Scientist: How can a nanobody grip a surface where methionines and aromatic rings lie among charged side chains? That is the problem posed by this site on a putative endonuclease from Bacillaceae.

Target sequence: MKDAKHYVYMLQCGDGTFYIGYTPDIERRLTMHEKGKGAKYTRGRGPFRLVYKKAFSTKKEAMQAEYMMKKMGRKEKKALVDGNI

Starting nanobody: QVQLVESGGGSVQPGGSLRLSCVVSGYSITIELIGWFRQVPGKGLEWVSGIVPAVGSTYYADSVKGRFTISQDNAKNTVYLQMNSLKPEDTAMYYCAAIISVSGSDVDSVYWGKGTQVTVSS

Modelled complex:
Amino acid sequence: MKDAKHYVYMLQCGDGTFYIGYTPDIERRLTMHEKGKGAKYTRGRGPFRLVYKKAFSTKKEAMQAEYMMKKMGRKEKKALVDGNI
Amino acid sequence: QVQLVESGGGSVQPGGSLRLSCVVSGYSITIELIGWFRQVPGKGLEWVSGIVPAVGSTYYADSVKGRFTISQDNAKNTVYLQMNSLKPEDTAMYYCAAIISVSGSDVDSVYWGKGTQVTVSS
């Protein structure tokens, strides 16, 4: 493995909704969300809890996984979180 | 190695039905998420339907809801797409794709099948 891993992650927002994102640097990205600089959707919706994280070896695969996961509704996102815990 | 193989495509008249299969093979795998996509030549890839195998939750694009049904047979690592009331605009190459973990790996991977053609025309 010559490069850092590529992550698809899911946050549970303070209002209970879920946000799915991609990042090559999970710690930096989480810090940005907590400071209100992560995404337009997450602005003002803190606090955030990381509820799902999967690593991929390439950006392409991570982006594909993110695309697939973003099509899920709340019920499916919750099922994915519960099955992962 | 992990492989996804679609089958069941073909030509039908409007109003007809087809059933697609996606067989997933591989050693010590877990399917995290699997679903169907479609593509018309020269157009972008369109998501169709998905299933979370661990709990059986299914979800659909608005354009196919009520007409298509995704289902699974976990004993065979197979996912099906029952397509009813087919329309000319359903004509596309249909692909299955999955997020898969392999035992012993600290990363997941995305796998795609090579596709099966569905043609709906008079």
């Amino acid at each position: 493995m010559k490069d850092a891993k590529h992550y698809v992650y899911m946050l549970q927002c303070g209002d209970g909704t879920f946000y799915i994102g991609y990042t090559p640097d999970i710690e930096r990205r989480l810090t940005m969300h907590e400071k209100g600089k992560g995404a337009k959707y997450t602005r003002g919706r803190g606090p955030f809890r990381l509820v799902y994280k999967k690593a991929f070896s390439t950006k392409k695969e991570a982006m594909q996984a993110e695309y697939m996961m973003k099509k899920m509704g709340r019920k499916e996102k919750k099922a994915l979180v519960d099955g992962n815990i | 190695q992990v492989q996804l193989v679609e089958s069941g495509g073909g030509s039908v008249q409007p109003g007809g039905s087809l059933r697609l299969s996606c067989v997933v093979s591989g050693y010590s795998i877990t399917i995290e998420l699997i679903g169907w996509f479609r593509q018309v030549p020269g157009k972008g890839l369109e998501w169709v339907s998905g299933i979370v195998p661990a709990v059986g939750s299914t979800y659909y694009a608005d354009s196919v809801k009520g007409r298509f049904t995704i289902s699974q047979d976990n004993a065979k690592n197979t996912v099906y797409l029952q397509m009813n009331s087919l329309k000319p605009e359903d004509t596309a190459m249909y692909y299955c794709a999955a997020i898969i973990s392999v035992s012993g790996s600290d990363v997941d991977s995305v796998y795609w099948g090579k596709g099966t053609q569905v043609t709906v025309s008079s």

Colleague: It must cover the nonpolar parts while accommodating the charges. All structures and outcomes here come from comparing predicted interfaces, not from measurement. Numbering is sequential along each chain, without an antibody scheme. Edits are always in the binder, and each mutant is compared with the reference, the best design so far.

Scientist: What does p.Tyr59Phe do? This CDR2 tyrosine rests on the target's Lys71, Met72 and Glu76.

Colleague: Predicted binding is improved, making this the reference. Phe59 keeps those partners, and binder Ser57 gains a hydrogen bond to target Glu76. The hydroxyl seems dispensable, though the contacts do little to explain the gain.

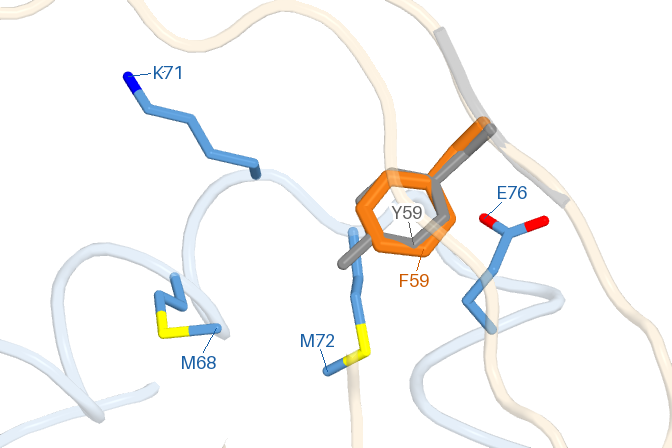
The p.Tyr59Phe edit (old side chain gray, new orange) beside target Lys71, Met72 and Glu76 (blue). Dashes in these pictures mark polar contacts in a single prediction; the text counts only contacts that most of the models share.

Scientist: And p.Phe59Asn/p.Ala97Trp/p.Asp106Gln/p.Asp108Phe? Besides Phe59's contacts, these CDR3 residues touch target Met68, Lys5 and Ala55/Phe56, respectively.

Colleague: Predicted binding is essentially unchanged, so the reference stays. Phe108 adds packing on target Lys54, but the salt bridge to Lys5 disappears and binder Trp112 leaves target Gln64. Gains and losses may cancel.

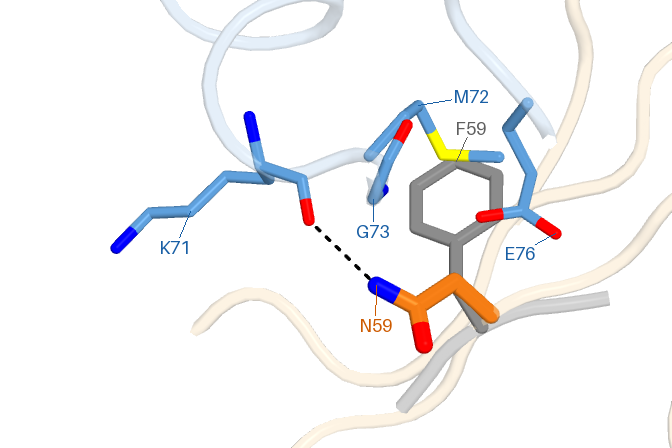
The p.Phe59Asn edit near target Lys71, Met72 and Glu76.

Scientist: What about p.Ala98Trp, where the CDR3 alanine only grazes target Met68?

Colleague: Predicted affinity decreases. The ring adds no real contact, and binder Ile99 loses target Met69, suggesting that the bulk disturbs neighboring packing.

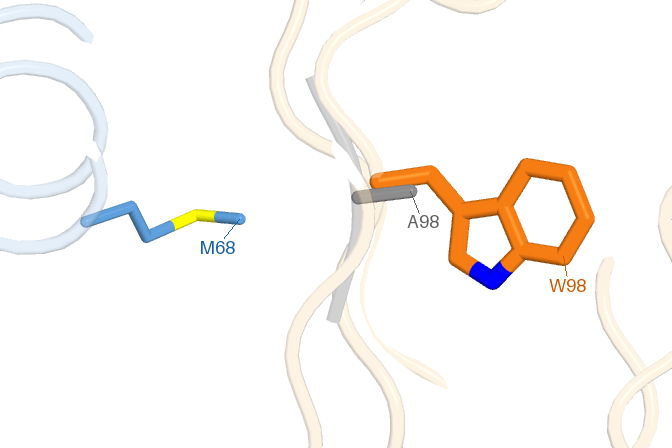
The p.Ala98Trp edit near target Met68.

Scientist: Consider p.Val52Ile/p.Phe59Tyr/p.Val107Ile/p.Ser109Arg. Val52 in CDR2 touches target Glu76, while in CDR3 Val107 meets target Lys5, Ala55 and Phe56, and Ser109 brushes Phe56 and Glu61.

Colleague: Together they reduce predicted binding. Ile52 reaches target Leu80 and Arg109 pairs with Glu61, but Ile107 leaves Lys5, and binder Ser57 loses its hydrogen bond. No single edit can be blamed.

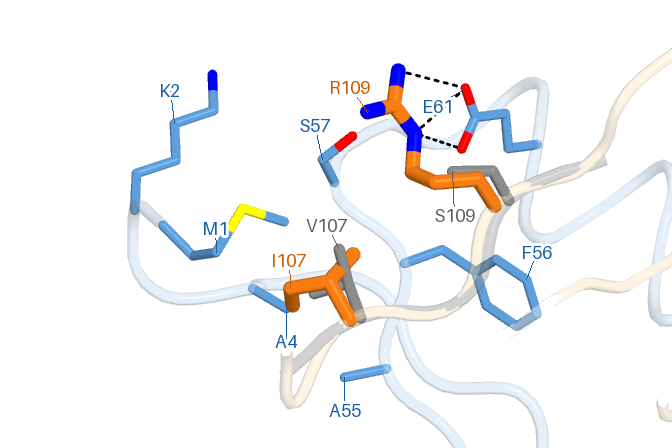
The p.Val107Ile and p.Ser109Arg edits near target Ala55, Phe56 and Glu61.

Scientist: How does p.Ala98Thr/p.Ile99Val/p.Asp108Tyr/p.Val110Tyr fare? Of these CDR3 residues, Ile99 lies against target Phe56, Ala65, Met68 and Met69, and Val110 against Glu61, Gln64 and Ala65.

Colleague: Predicted affinity decreases sharply, and no reliable binding arrangement emerges. Shortening Ile99 while enlarging Val110 might spoil a close fit, but there are no dependable contacts to check.

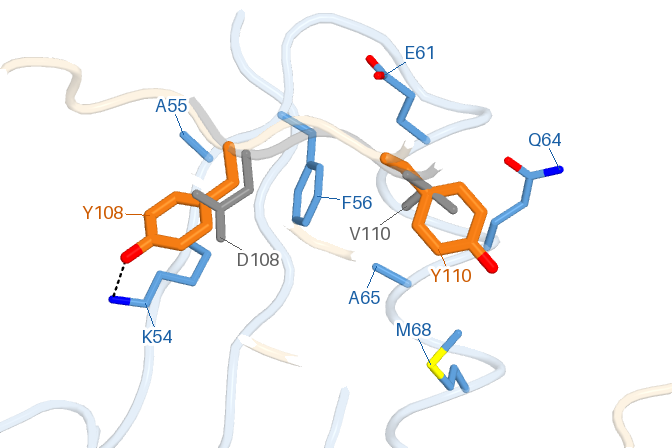
The p.Val110Tyr and p.Asp108Tyr edits with target Lys54, Phe56, Glu61 and Gln64.

Scientist: And p.Asp108Trp alone? The aspartate touches target Phe56 and forms a backbone hydrogen bond with Ala55.

Colleague: This improves predicted binding and becomes the reference. Trp108 keeps the backbone bond and covers both Lys54 and Phe56 on the target's strand, while binder Glu32 gains target Tyr52 and Leu80. The broad indole probably suits a surface formed by a phenyl ring and lysine's hydrocarbon stem.

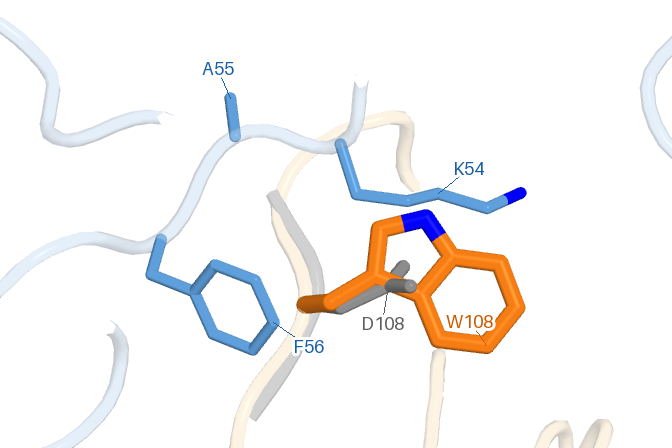
The p.Asp108Trp edit beside target Lys54, Ala55 and Phe56.

Scientist: Next door, Ser109 hardly meets target Phe56 and Glu61. What does p.Ser109Asp do?

Colleague: Predicted binding is reduced. Asp109 hydrogen-bonds to target Ser57 but sits close to Glu61, where like charges probably repel. Binder Glu32 also loses its salt bridge with target Lys54.

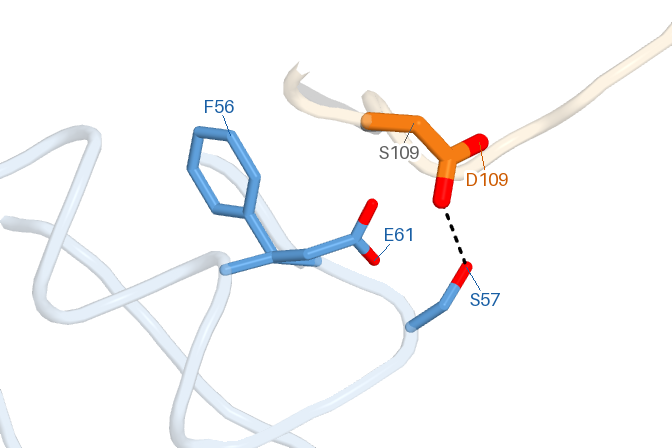
The p.Ser109Asp edit near target Ser57 and Glu61.

Scientist: What of p.Phe59His, at the ring lying on target Lys71, Met72 and Glu76?

Colleague: Predicted affinity holds about level, and Phe59 stays. Histidine trades target Lys71 for Gly73 while keeping the other two, so this patch apparently tolerates a more polar ring.

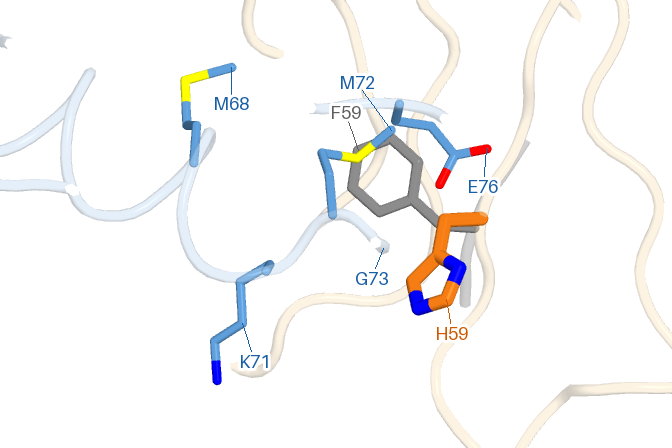
The p.Phe59His edit near target Lys71, Met72, Gly73 and Glu76.

Scientist: Take p.Glu32Leu/p.Gly35Ser/p.Val52Ile/p.Ser109Arg. In CDR1, Glu32 contacts target Tyr52, Lys54 and Leu80, and Gly35 has no lasting partner. Val52 now touches target Glu76 and Leu80, and Ser109 remains peripheral.

Colleague: Predicted affinity increases, and all four enter the reference. Leu32 gives up the salt bridge but packs on target Lys54 and Leu80. Ile52 adds Met72, Ser35 skims Met68, and Arg109 forms a salt bridge with Glu61. Nonpolar coverage around Leu80 may help, but the gain belongs to the set.

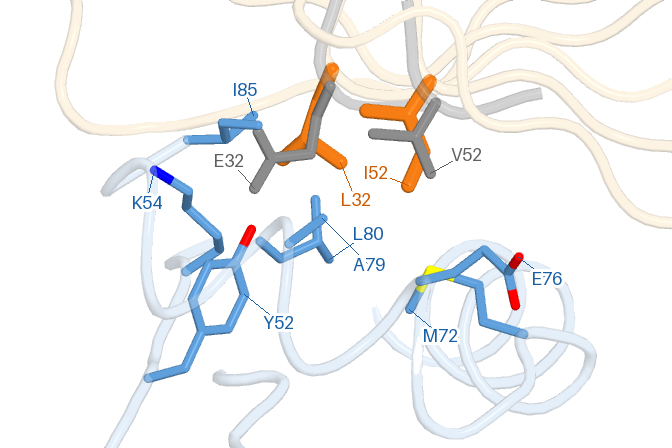
The p.Glu32Leu and p.Val52Ile edits near target Lys54, Met72, Glu76 and Leu80.

Scientist: In this background, what does p.Phe59Tyr do against target Lys71, Met72 and Glu76?

Colleague: Predicted binding is about unchanged, so phenylalanine remains. Tyrosine touches the same three residues, and the earlier preference evidently depends on context.

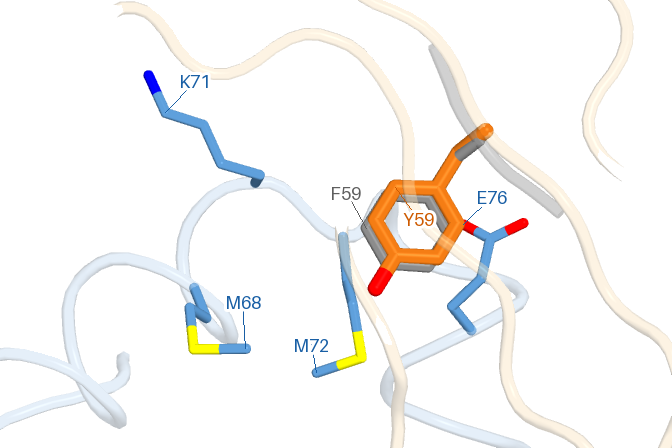
The p.Phe59Tyr edit beside target Lys71, Met72 and Glu76.

Scientist: And p.Val110Gln? The valine nestles against target Phe56, Glu61 and Gln64, with its backbone bonded to Glu61.

Colleague: There is a large decrease in predicted affinity. Gln110 hydrogen-bonds to target Gln64 but leaves Phe56, and the binder shifts, pulling its Leu32 off target Lys54 and Leu80. A compact nonpolar side chain probably seats the loop better.

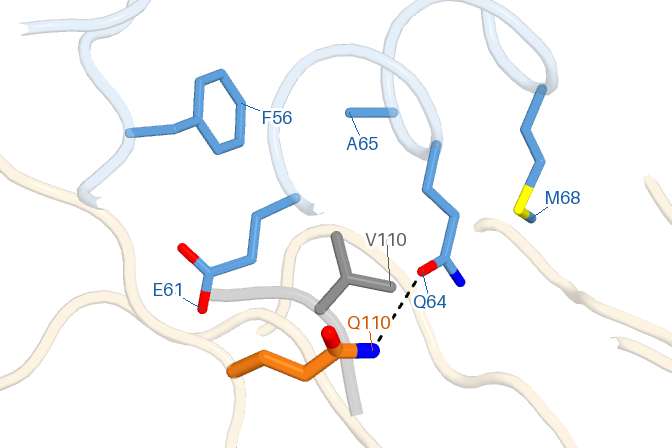
The p.Val110Gln edit near target Phe56, Glu61 and Gln64.

Scientist: What about p.Ser35Gly/p.Phe59Tyr/p.Trp108Asp/p.Arg109Ser? That replaces residues grazing target Met68, lying on Lys71, covering Lys54 and Phe56, and pairing with Glu61.

Colleague: Predicted binding is greatly reduced. The binder repositions, leaving its residues 59, 108 and 109 without stable contacts. Losing the indole may contribute, though this mutant cannot separate the edits.

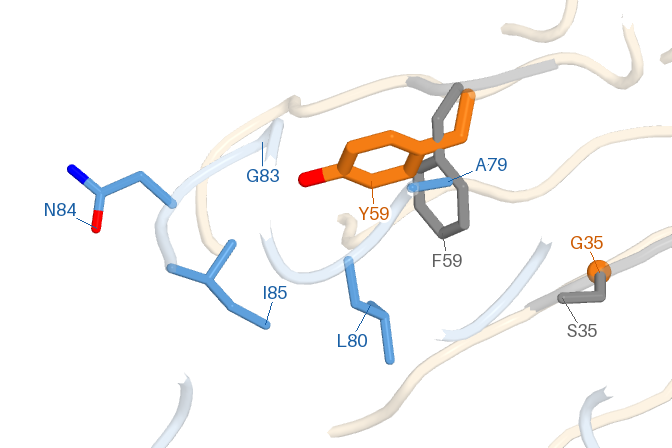
The p.Phe59Tyr and p.Ser35Gly edits, with the old binder overlaid on the new pose, near target Ala79, Leu80 and Ile85.

Scientist: How about p.Leu32Ile/p.Val55Gln/p.Phe59Tyr/p.Val107Ile? Leu32 sits on target Lys54 and Leu80, Val55 in CDR2 brushes target Ala79 and Ile85, and Val107 meets target Phe56 and Ser57.

Colleague: Predicted affinity decreases steeply. Gln55 settles against target Ala79, but Ile32 swaps its partners for Ile85, Ile107 leaves Phe56, and binder Ile52 loses Leu80. Uncovering these nonpolar residues may be the cost, with no one edit clearly responsible.

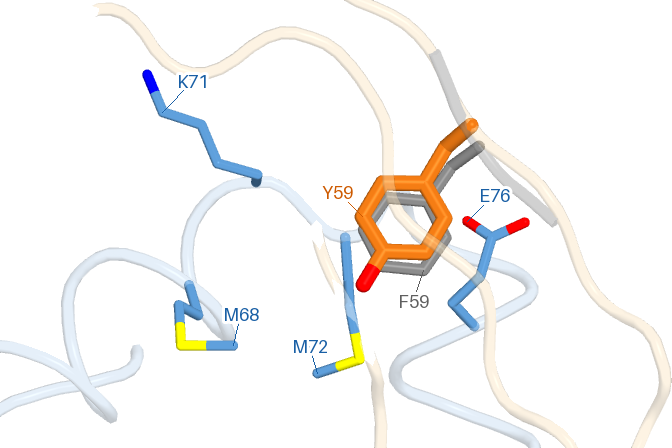
The p.Phe59Tyr edit with target Met68, Lys71, Met72 and Glu76.

Scientist: And p.Leu32Tyr alone, replacing the leucine on target Lys54 and Leu80?

Colleague: It reduces predicted binding. Like isoleucine, tyrosine meets target Ile85 instead. Shape seems to matter here, with leucine fitting where these other side chains do not.

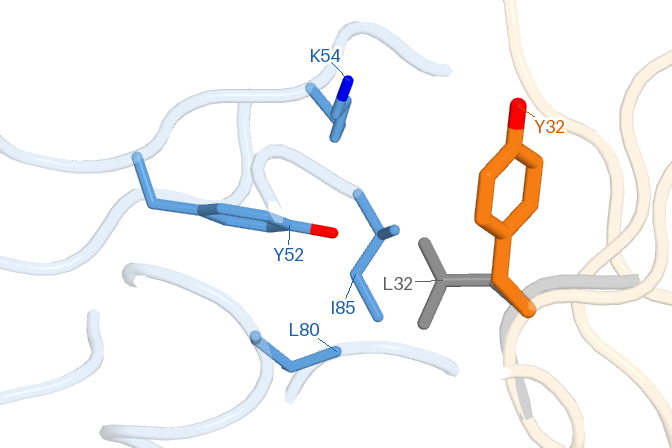
The p.Leu32Tyr edit near target Lys54, Leu80 and Ile85.

Scientist: What does p.Trp108Asp do by itself, where the indole covers target Lys54 and Phe56?

Colleague: Predicted binding is much reduced. Asp108 retains the backbone bond and both neighbors, even forming a salt bridge with Lys54, while binder Leu32 loses that lysine. Broad packing appears to be worth more here than a charge pair.

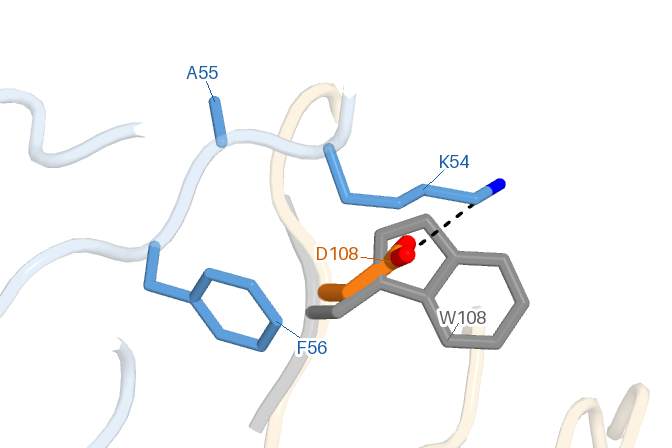
The p.Trp108Asp edit beside target Lys54, Ala55 and Phe56.

Scientist: And p.Arg109Ser, at the arginine paired with target Glu61?

Colleague: Predicted affinity is effectively unchanged, so the reference keeps Arg109. Serine forfeits the salt bridge, which suggests that this pair contributes little.

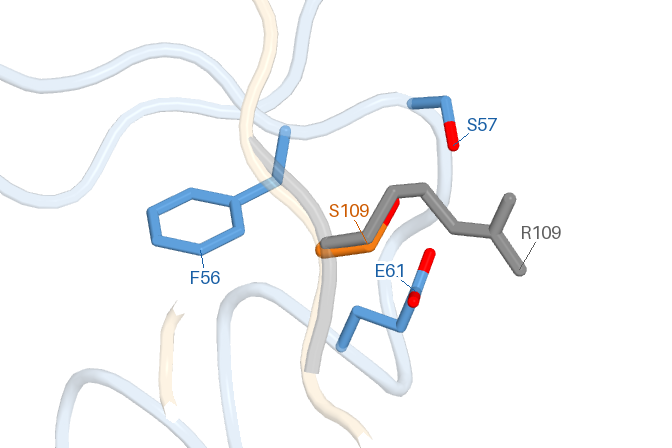
The p.Arg109Ser edit near target Phe56 and Glu61.

Scientist: Which design is best overall?

Colleague: The one carrying p.Glu32Leu/p.Gly35Ser/p.Val52Ile/p.Tyr59Phe/p.Asp108Trp/p.Ser109Arg. Its predicted binding is greatly improved over the start, and its modelled interface is confident.

Final nanobody: QVQLVESGGGSVQPGGSLRLSCVVSGYSITILLISWFRQVPGKGLEWVSGIIPAVGSTFYADSVKGRFTISQDNAKNTVYLQMNSLKPEDTAMYYCAAIISVSGSDVWRVYWGKGTQVTVSS

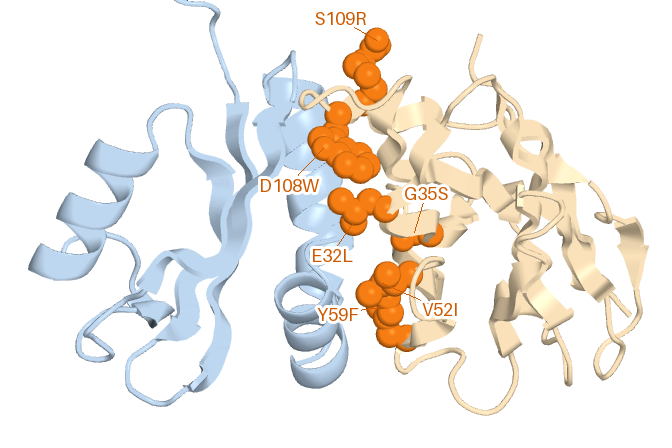
The final complex, with the target pale blue, the binder pale orange and side chains differing from the start as orange spheres.

Scientist: So what does this target want from a binder?

Colleague: The predictions favor well-fitted nonpolar packing. The clearest preferences are tryptophan at binder position 108 over target Lys54 and Phe56, compact valine at 110 against Phe56, Glu61 and Gln64, and leucine at 32 on Lys54 and Leu80. Both 108 and 110 also hydrogen-bond through their backbones.

Binder Leu33, Phe37, Ala97 and Ile99 cover target Met68, and Ile52 spans Met72, Glu76 and Leu80, though their individual contributions are not isolated. Position 59 accepts several rings, and 109 takes serine or arginine.

The predictions argue against bulk at binder position 98, negative charge at 109, a long polar side chain at 110, tyrosine at 32, and trading the indole at 108 for a salt bridge.